The target is a VapC toxin family PIN domain ribonuclease from Thermoprotei.

Target sequence: MSKLLFDASSLIYALKLKKIDLLYGSYVQQLTIYEALNAIWKETYLTKTLNPEETNKIIDVIKDILEYVTILTISTKETRIFEKAIELGITVYDASYIVLAEENNLTLVTEDNKLKEKAEKIVKTKTIKDLVKTS

Starting minibinder sequence: DDLDVVDLYADDLGPNNTAAEVRALLESADPGLIFYRKIMAKLIQQPDFGDAPTPEDSLAMAERSTKSFLRRHKRRKARLEAALVRAEAREAQ

Predicted starting complex, target first:
């Protein structure tokens, strides 16, 4: 079974569902970390659904998880990412997930329907629900 | 089932693994359990992020996830133990 590459949407959703075993030995990219922190920042500062103490605890959980995953970089893949973004009419951020998944033989895991629709034509792509519903 | 689709510890077990290779896999199985216990212990002390993904409360989700994980971990160890018996038998010949 191929290894999993998570974006921020799927990482956060796995935490919400308490399906953290999906994350052990998995992959993210540096962008994933920024996106996850930004999502938490929005819940703290914009929607105010989290207080600072809760925010710090969630960040601590993410730090621990990152010790057990591989964090990919886009180094050497910049041109291919840009060309993929143009080809598919998507952002370079979304294209980076597709290119990294393809080149590392990973299954992309995302809860973003727009990214899923574009990515599944090129790489194996799943949601968290796809990974857990076969029971 | 869960073990068929979401066994993310990747079963590197082939028909020709040596006993030494299977022992190494058995020794590496427990780091995943350590990861799970460490993260889950912290996670159950957190509020849910924003909107809950289901109506089930956070503790019930953690209990269900923990039962599923422990079942899958036990099954993987049993498969590795059986494979070790087979590998040891092959090497004794």
């Amino acid at each position: 079974m191929s290894k999993l590459l998570f974006d921020a949407s799927s990482l956060i959703y796995a935490l919400k569902l308490k399906k953290i075993d999906l994350l052990y030995g998995s992959y993210v990219q540096q962008l994933t970390i920024y996106e996850a922190l930004n999502a938490i920042w929005k819940e703290t500062y914009l929607t105010k659904t989290l207080n600072p103490e809760e925010t710090n605890k969630i960040i601590d959980v993410i730090k621990d998880i990152l010790e057990y995953v591989t964090i990919l970089t886009i180094s050497t893949k910049e041109t291919r990412i840009f060309e993929k973004a143009i080809e598919l009419g998507i952002t370079v951020y979304d294209a980076s997930y597709i290119v990294l998944a393809e080149e590392n033989n990973l299954t992309l895991v995302t809860e973003d329907n727009k990214l899923k629709e574009k990515a599944e034509k090129i790489v194996k792509t799943k949601t968290i629900k796809d990974l857990v519903k076969t029971s | 089932d869960d073990l068929d689709v979401v066994d993310l510890y990747a079963d590197d077990l082939g028909p020709n693994n040596t006993a030494a290779e299977v022992r190494a896999l058995l020794e590496s199985a427990d780091p995943g359990l350590i990861f799970y216990r460490k993260i889950m212990a912290k996670l159950i002390q957190q509020p849910d992020f924003g909107d809950a993904p289901t109506p089930e409360d956070s503790l019930a989700m953690a209990e269900r996830s923990t039962k599923s994980f422990l079942r899958r971990h036990k099954r993987r160890k049993a498969r590795l133990e059986a494979a070790l018996v087979r590998a040891e038998a092959r090497e004794a010949q």

All structures and binding outcomes here are computed predictions, not laboratory measurements.

Binder Pro31, in the first helix, only grazes target Tyr24. Is complex formation favoured or disfavoured by mutating proline 31 to leucine?

Result: Strongly favoured in the prediction, and this variant becomes the baseline. Leu31 rests against Tyr24, probably helped by its longer hydrophobic side chain. Elsewhere, binder Leu3 and Asp4 gain backbone hydrogen bonds to target Lys19 and Lys133.

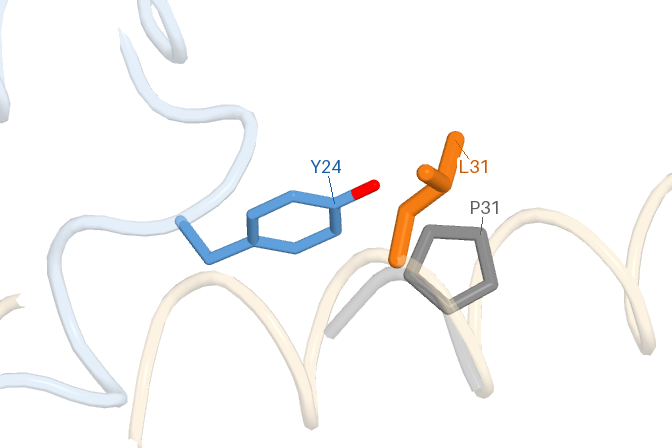
Proline 31 to leucine beside target Tyr24, with the old side chain gray, the new one orange and the target blue. In every panel, a dashed line is a polar contact in that particular model; the text follows the consensus of the predictions, so the two can differ.

Binder Tyr36, in the same helix, lies against target Ile20 and Asp21. Hypothetically, would tyrosine 36 to valine make binding worse or better?

Result: Neither, by prediction, so the baseline stays. Val36 keeps only the Asp21 contact, suggesting that the aromatic ring is dispensable.

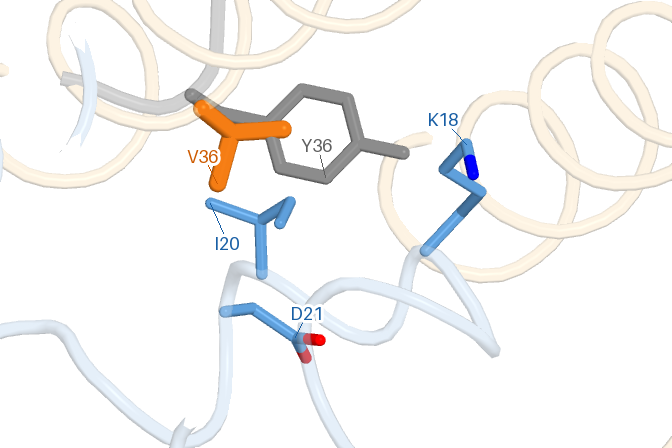
Tyrosine 36 to valine, with target Lys18, Ile20 and Asp21.

Is tyrosine 36 to isoleucine, at that same contact with target Ile20 and Asp21, bad news for binding?

Result: Yes, predicted binding is far worse. Ile36 touches both residues, but the binder shifts and its Leu3 loses its earlier contacts. The local contacts do not explain why isoleucine fares so differently from valine.

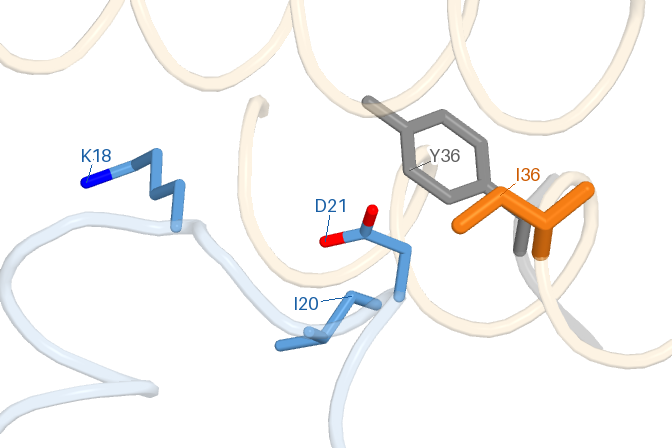
Tyrosine 36 to isoleucine, with target Lys18, Ile20 and Asp21.

Binder Leu43, further along the first helix, touches target Lys18. Is the leucine 43 to valine variant worth pursuing?

Result: No, it is predicted to bind worse. Val43 meets target Lys18 and Val61, but binder Gln46 and Met61 lose contacts. Valine's shorter, beta-branched shape may suit this helix less well.

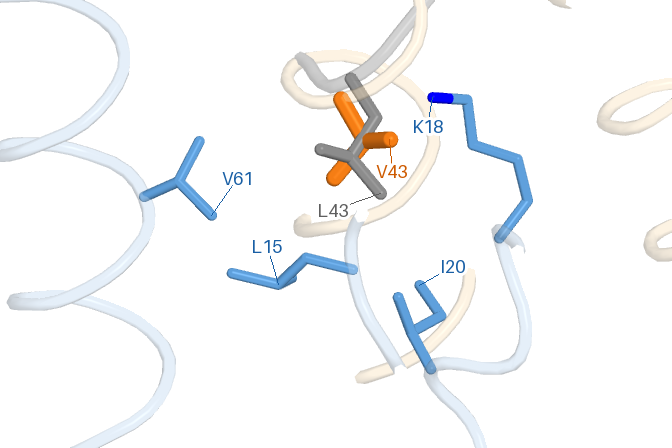
Leucine 43 to valine, with target Leu15, Lys18, Ile20 and Val61.

Binder Asp48, in a loop, forms a salt bridge with target Lys18. Does aspartate 48 to arginine bring stronger binding than the baseline's?

Result: Yes, stronger binding is predicted, and the mutation is carried forward. Arg48 forms a salt bridge with target Glu54 and a hydrogen bond to the backbone of target Thr49. These links plausibly outweigh the lost bridge.

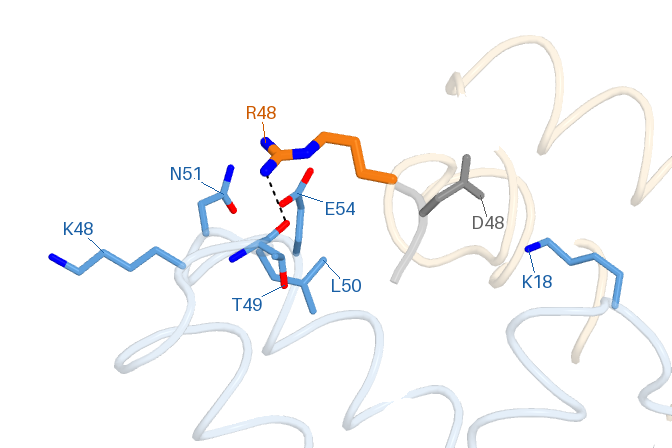
Aspartate 48 to arginine, with target Lys18, Thr49 and Glu54.

Binder Asp11, also in a loop, hydrogen-bonds to the backbone of target Met1. Does aspartate 11 to arginine favour or disfavour the complex?

Result: The modelled complex is disfavoured. Arg11 hardly meets Met1, and binder Asp2 and Leu3 lose backbone hydrogen bonds. Arginine probably cannot replace aspartate as a hydrogen bond acceptor.

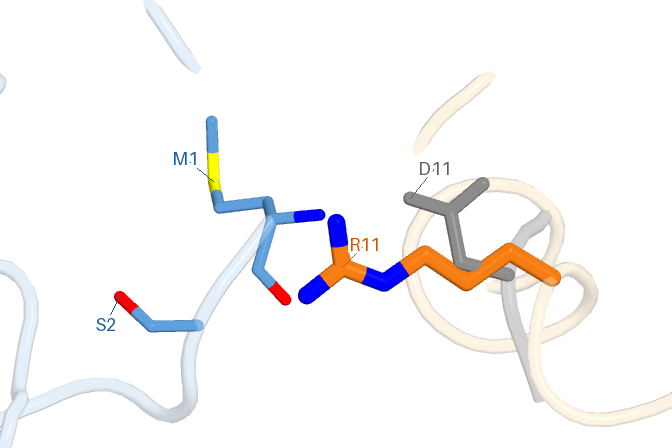
Aspartate 11 to arginine, with target Met1 and Ser2.

Val5, in the binder's N-terminal strand, nestles against target Lys19, Asp21 and Leu22. Would valine 5 to phenylalanine make binding worse or better?

Result: Worse, by prediction. Phe5 additionally reaches target Val132, but binder Asp2 and Leu3 lose backbone hydrogen bonds. The bulky ring may nudge the strand out of place.

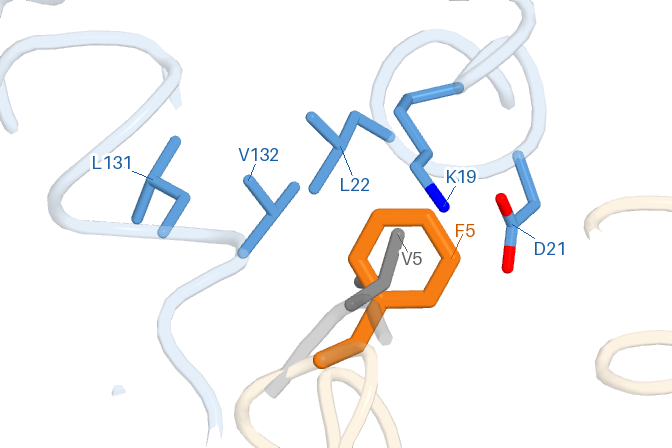
Valine 5 to phenylalanine, with target Lys19, Asp21, Leu22 and Val132.

Next door, binder Asp4 pairs backbone to backbone with target Lys133 and touches target Ser135. May I ask whether aspartate 4 to glutamate is bad news?

Result: No, it is good news for predicted binding, and Glu4 joins the baseline. Its contacts are the same as before, so they leave the gain unexplained.

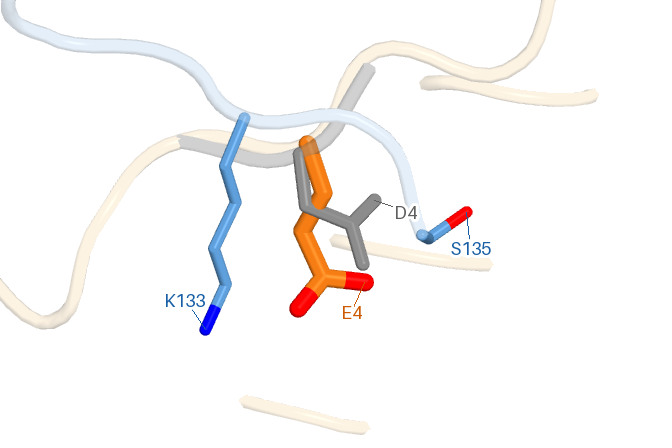
Aspartate 4 to glutamate, with target Lys133 and Ser135.

Binder Val6, just past the strand, sits against target Leu131 and Val132 and shares a backbone hydrogen bond with Leu131. Is the valine 6 to glutamate variant worth pursuing?

Result: No, it is expected to bind worse. Glu6 keeps the backbone bond and adds a salt bridge to target Lys126, which apparently fails to repay the lost hydrophobic packing.

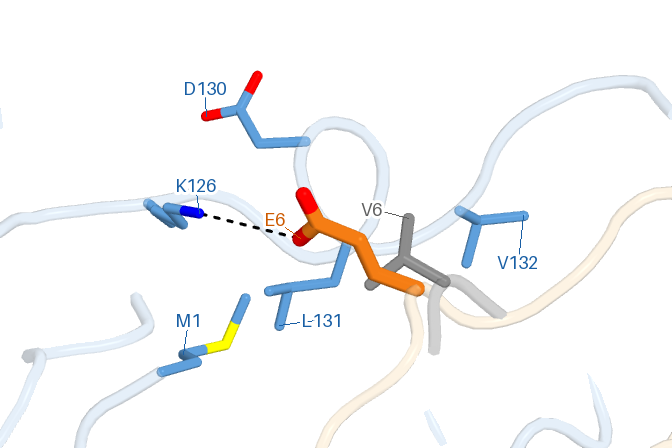
Valine 6 to glutamate, with target Lys126, Leu131 and Val132.

Phe35, in the binder's first helix, lies among target Leu23, Tyr24, Ile65 and Tyr68. Is complex formation favoured or disfavoured by phenylalanine 35 to tyrosine?

Result: Disfavoured, as computed. Tyr35 hydrogen-bonds to the backbone of target Ile20 but leaves Leu23. Placing a hydroxyl in this hydrophobic patch may cost more than the bond returns.

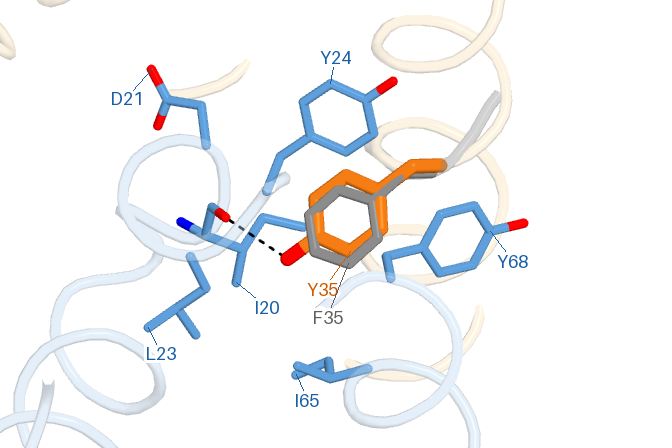
Phenylalanine 35 to tyrosine, with target Ile20, Leu23, Tyr24, Ile65 and Tyr68.

Binder Val5 touches target Lys19, Asp21 and Leu22. Hypothetically, would valine 5 to aspartate weaken or strengthen binding?

Result: It weakens predicted binding. Asp5 forms a salt bridge with Lys19 but gives up the other contacts, and nearby backbone bonds disappear. A small hydrophobic group seems to seat the strand better than a charge does.

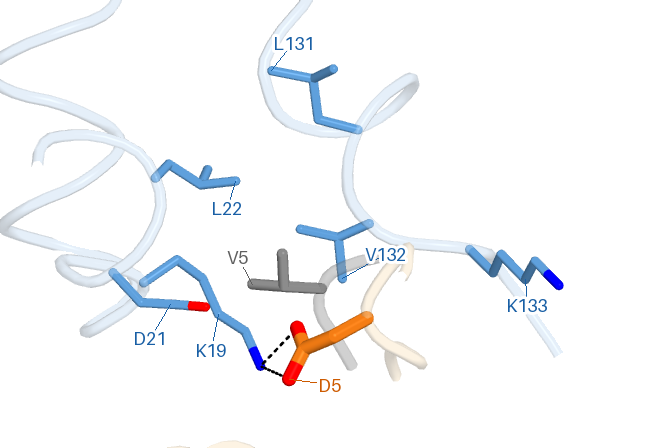
Valine 5 to aspartate, with target Lys19, Asp21 and Leu22.

Binder loop residue Phe49 contacts target Leu15, Lys16, Ile40, Leu50 and Ile58, while its backbone hydrogen-bonds to target Lys18. Is phenylalanine 49 to aspartate bad news for binding?

Result: Yes, very bad news in the prediction. Asp49 finds no lasting contact with the target, probably because a small charged group cannot fill this largely hydrophobic pocket.

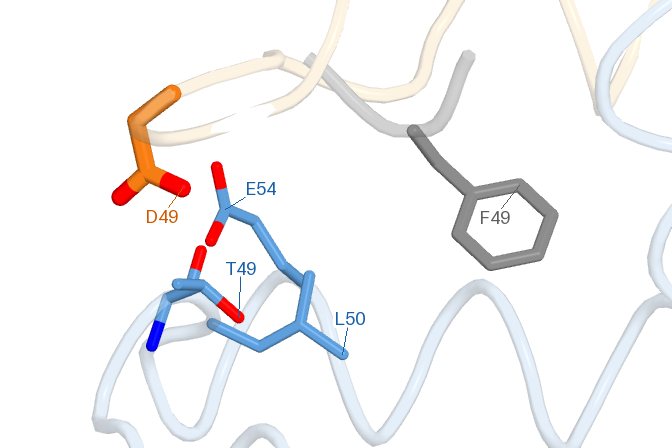
Phenylalanine 49 to aspartate, with the old binder overlaid on the new pose near target Thr49, Leu50 and Glu54.

Binder Arg48 engages target Glu54 and the backbone of target Thr49. Is the arginine 48 to tyrosine variant worth pursuing?

Result: No, modelled binding is worse. Tyr48 has no stable partner on the target, which suggests that arginine's charge and hydrogen bonding matter more than its size.

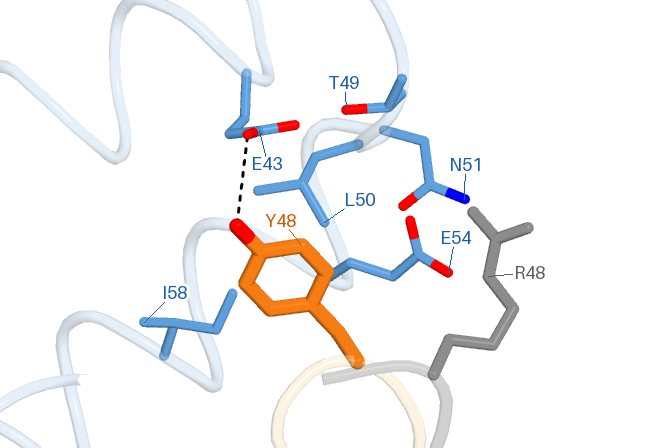
Arginine 48 to tyrosine, with target Thr49, Leu50 and Glu54.

Binder Tyr36 still leans on target Ile20 and Asp21. Does tyrosine 36 to glycine bring stronger binding than the baseline's?

Result: No, predicted binding weakens. Gly36 merely brushes Ile20. Removing the side chain sacrifices packing, and glycine's flexibility may also loosen the helix.

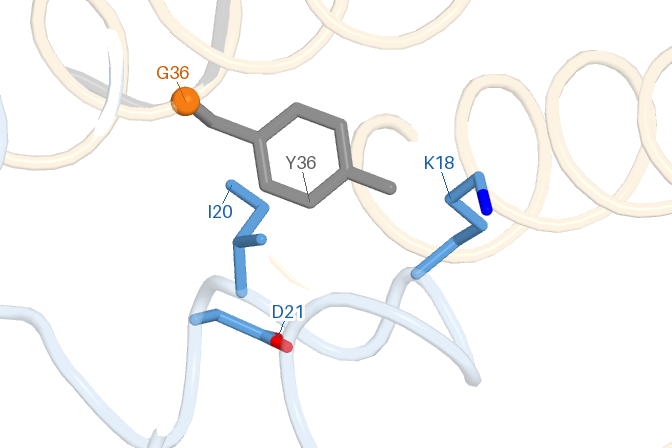
Tyrosine 36 to glycine, with target Lys18, Ile20 and Asp21.

Lys38, in the binder's first helix, touches target Asp64 and forms a salt bridge with target Glu67. Does lysine 38 to arginine favour or disfavour the complex?

Result: Neither; predicted binding is about the same, and the baseline keeps lysine. Arg38 bridges both acids and hydrogen-bonds to target Tyr68. Perhaps either positive residue already supplies most of the benefit.

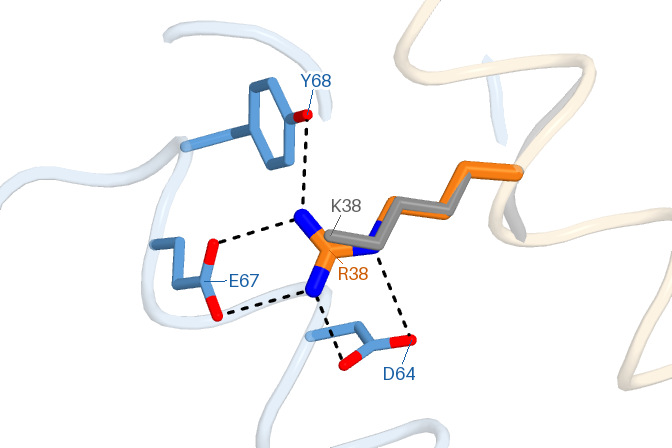
Lysine 38 to arginine, with target Asp64, Glu67 and Tyr68.

Back where binder Val5 meets target Lys19, Asp21 and Leu22, would valine 5 to leucine make binding worse or better?

Result: Worse, as modelled. Leu5 trades Asp21 for target Leu131 and Val132, while binder Val6 loses its hold on Val132. Compact, beta-branched valine may fit this strand better.

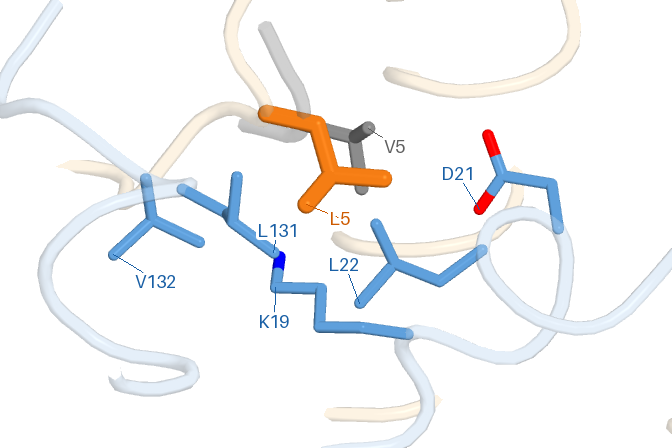
Valine 5 to leucine, with target Lys19, Asp21, Leu22, Leu131 and Val132.

Binder Val6 rests on target Leu131 and Val132, with a backbone bond to the former. May I ask whether valine 6 to aspartate is bad news?

Result: Yes, predicted binding is far weaker. Asp6 makes no persistent target contact, and binder Asp2, Leu3 and Glu4 lose backbone hydrogen bonds. Like glutamate, aspartate removes hydrophobic packing, and holding its charge nearer the backbone may further unsettle the strand.

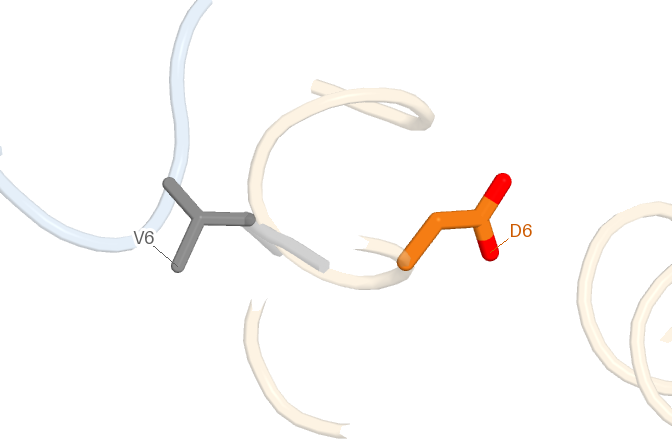
Valine 6 to aspartate, with the old binder overlaid on the new pose and no target residue near enough to draw.

The best design overall combines proline 31 to leucine, aspartate 48 to arginine and aspartate 4 to glutamate. It is predicted to bind far better than the start, and its interface is modelled with confidence.

Final sequence: DDLEVVDLYADDLGPNNTAAEVRALLESADLGLIFYRKIMAKLIQQPRFGDAPTPEDSLAMAERSTKSFLRRHKRRKARLEAALVRAEAREAQ

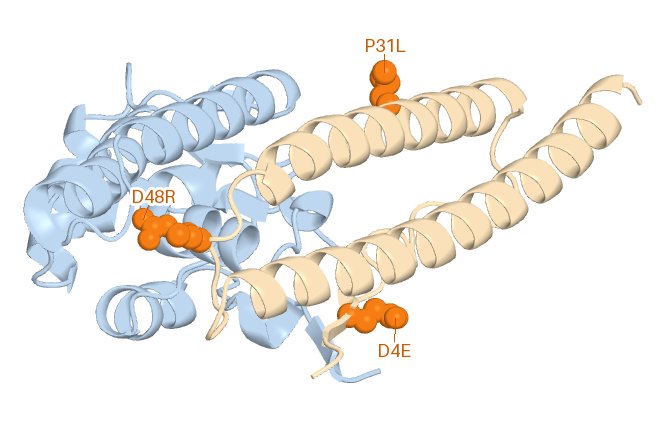
The final complex, with the target pale blue, the binder pale orange and the side chains that differ from the start as orange spheres.

Against this target, the predictions favour hydrophobic anchors on the binder: Leu31 on target Tyr24, Phe35 among target Leu23, Tyr24, Ile65 and Tyr68, and Phe49 in the pocket around target Leu15, Ile40 and Ile58. Binder position 43 prefers leucine to valine, while position 36 accepts tyrosine or valine but fares worse with glycine and far worse with isoleucine.

Facing the target's acidic residues, they favour positive side chains: arginine at binder position 48 for target Glu54, and lysine or arginine at binder position 38 for target Asp64 and Glu67.

They also favour a binder N-terminus that pairs with the target's C-terminal backbone, with glutamate at position 4 and valines at 5 and 6, plus aspartate at 11 for target Met1. The changes to avoid in the binder are extra bulk at 5, acids at 5, 6 or 49, arginine at 11, and tyrosine at 35 or 48. A new salt bridge or hydrogen bond tends not to improve predicted binding when it costs hydrophobic packing or backbone pairing.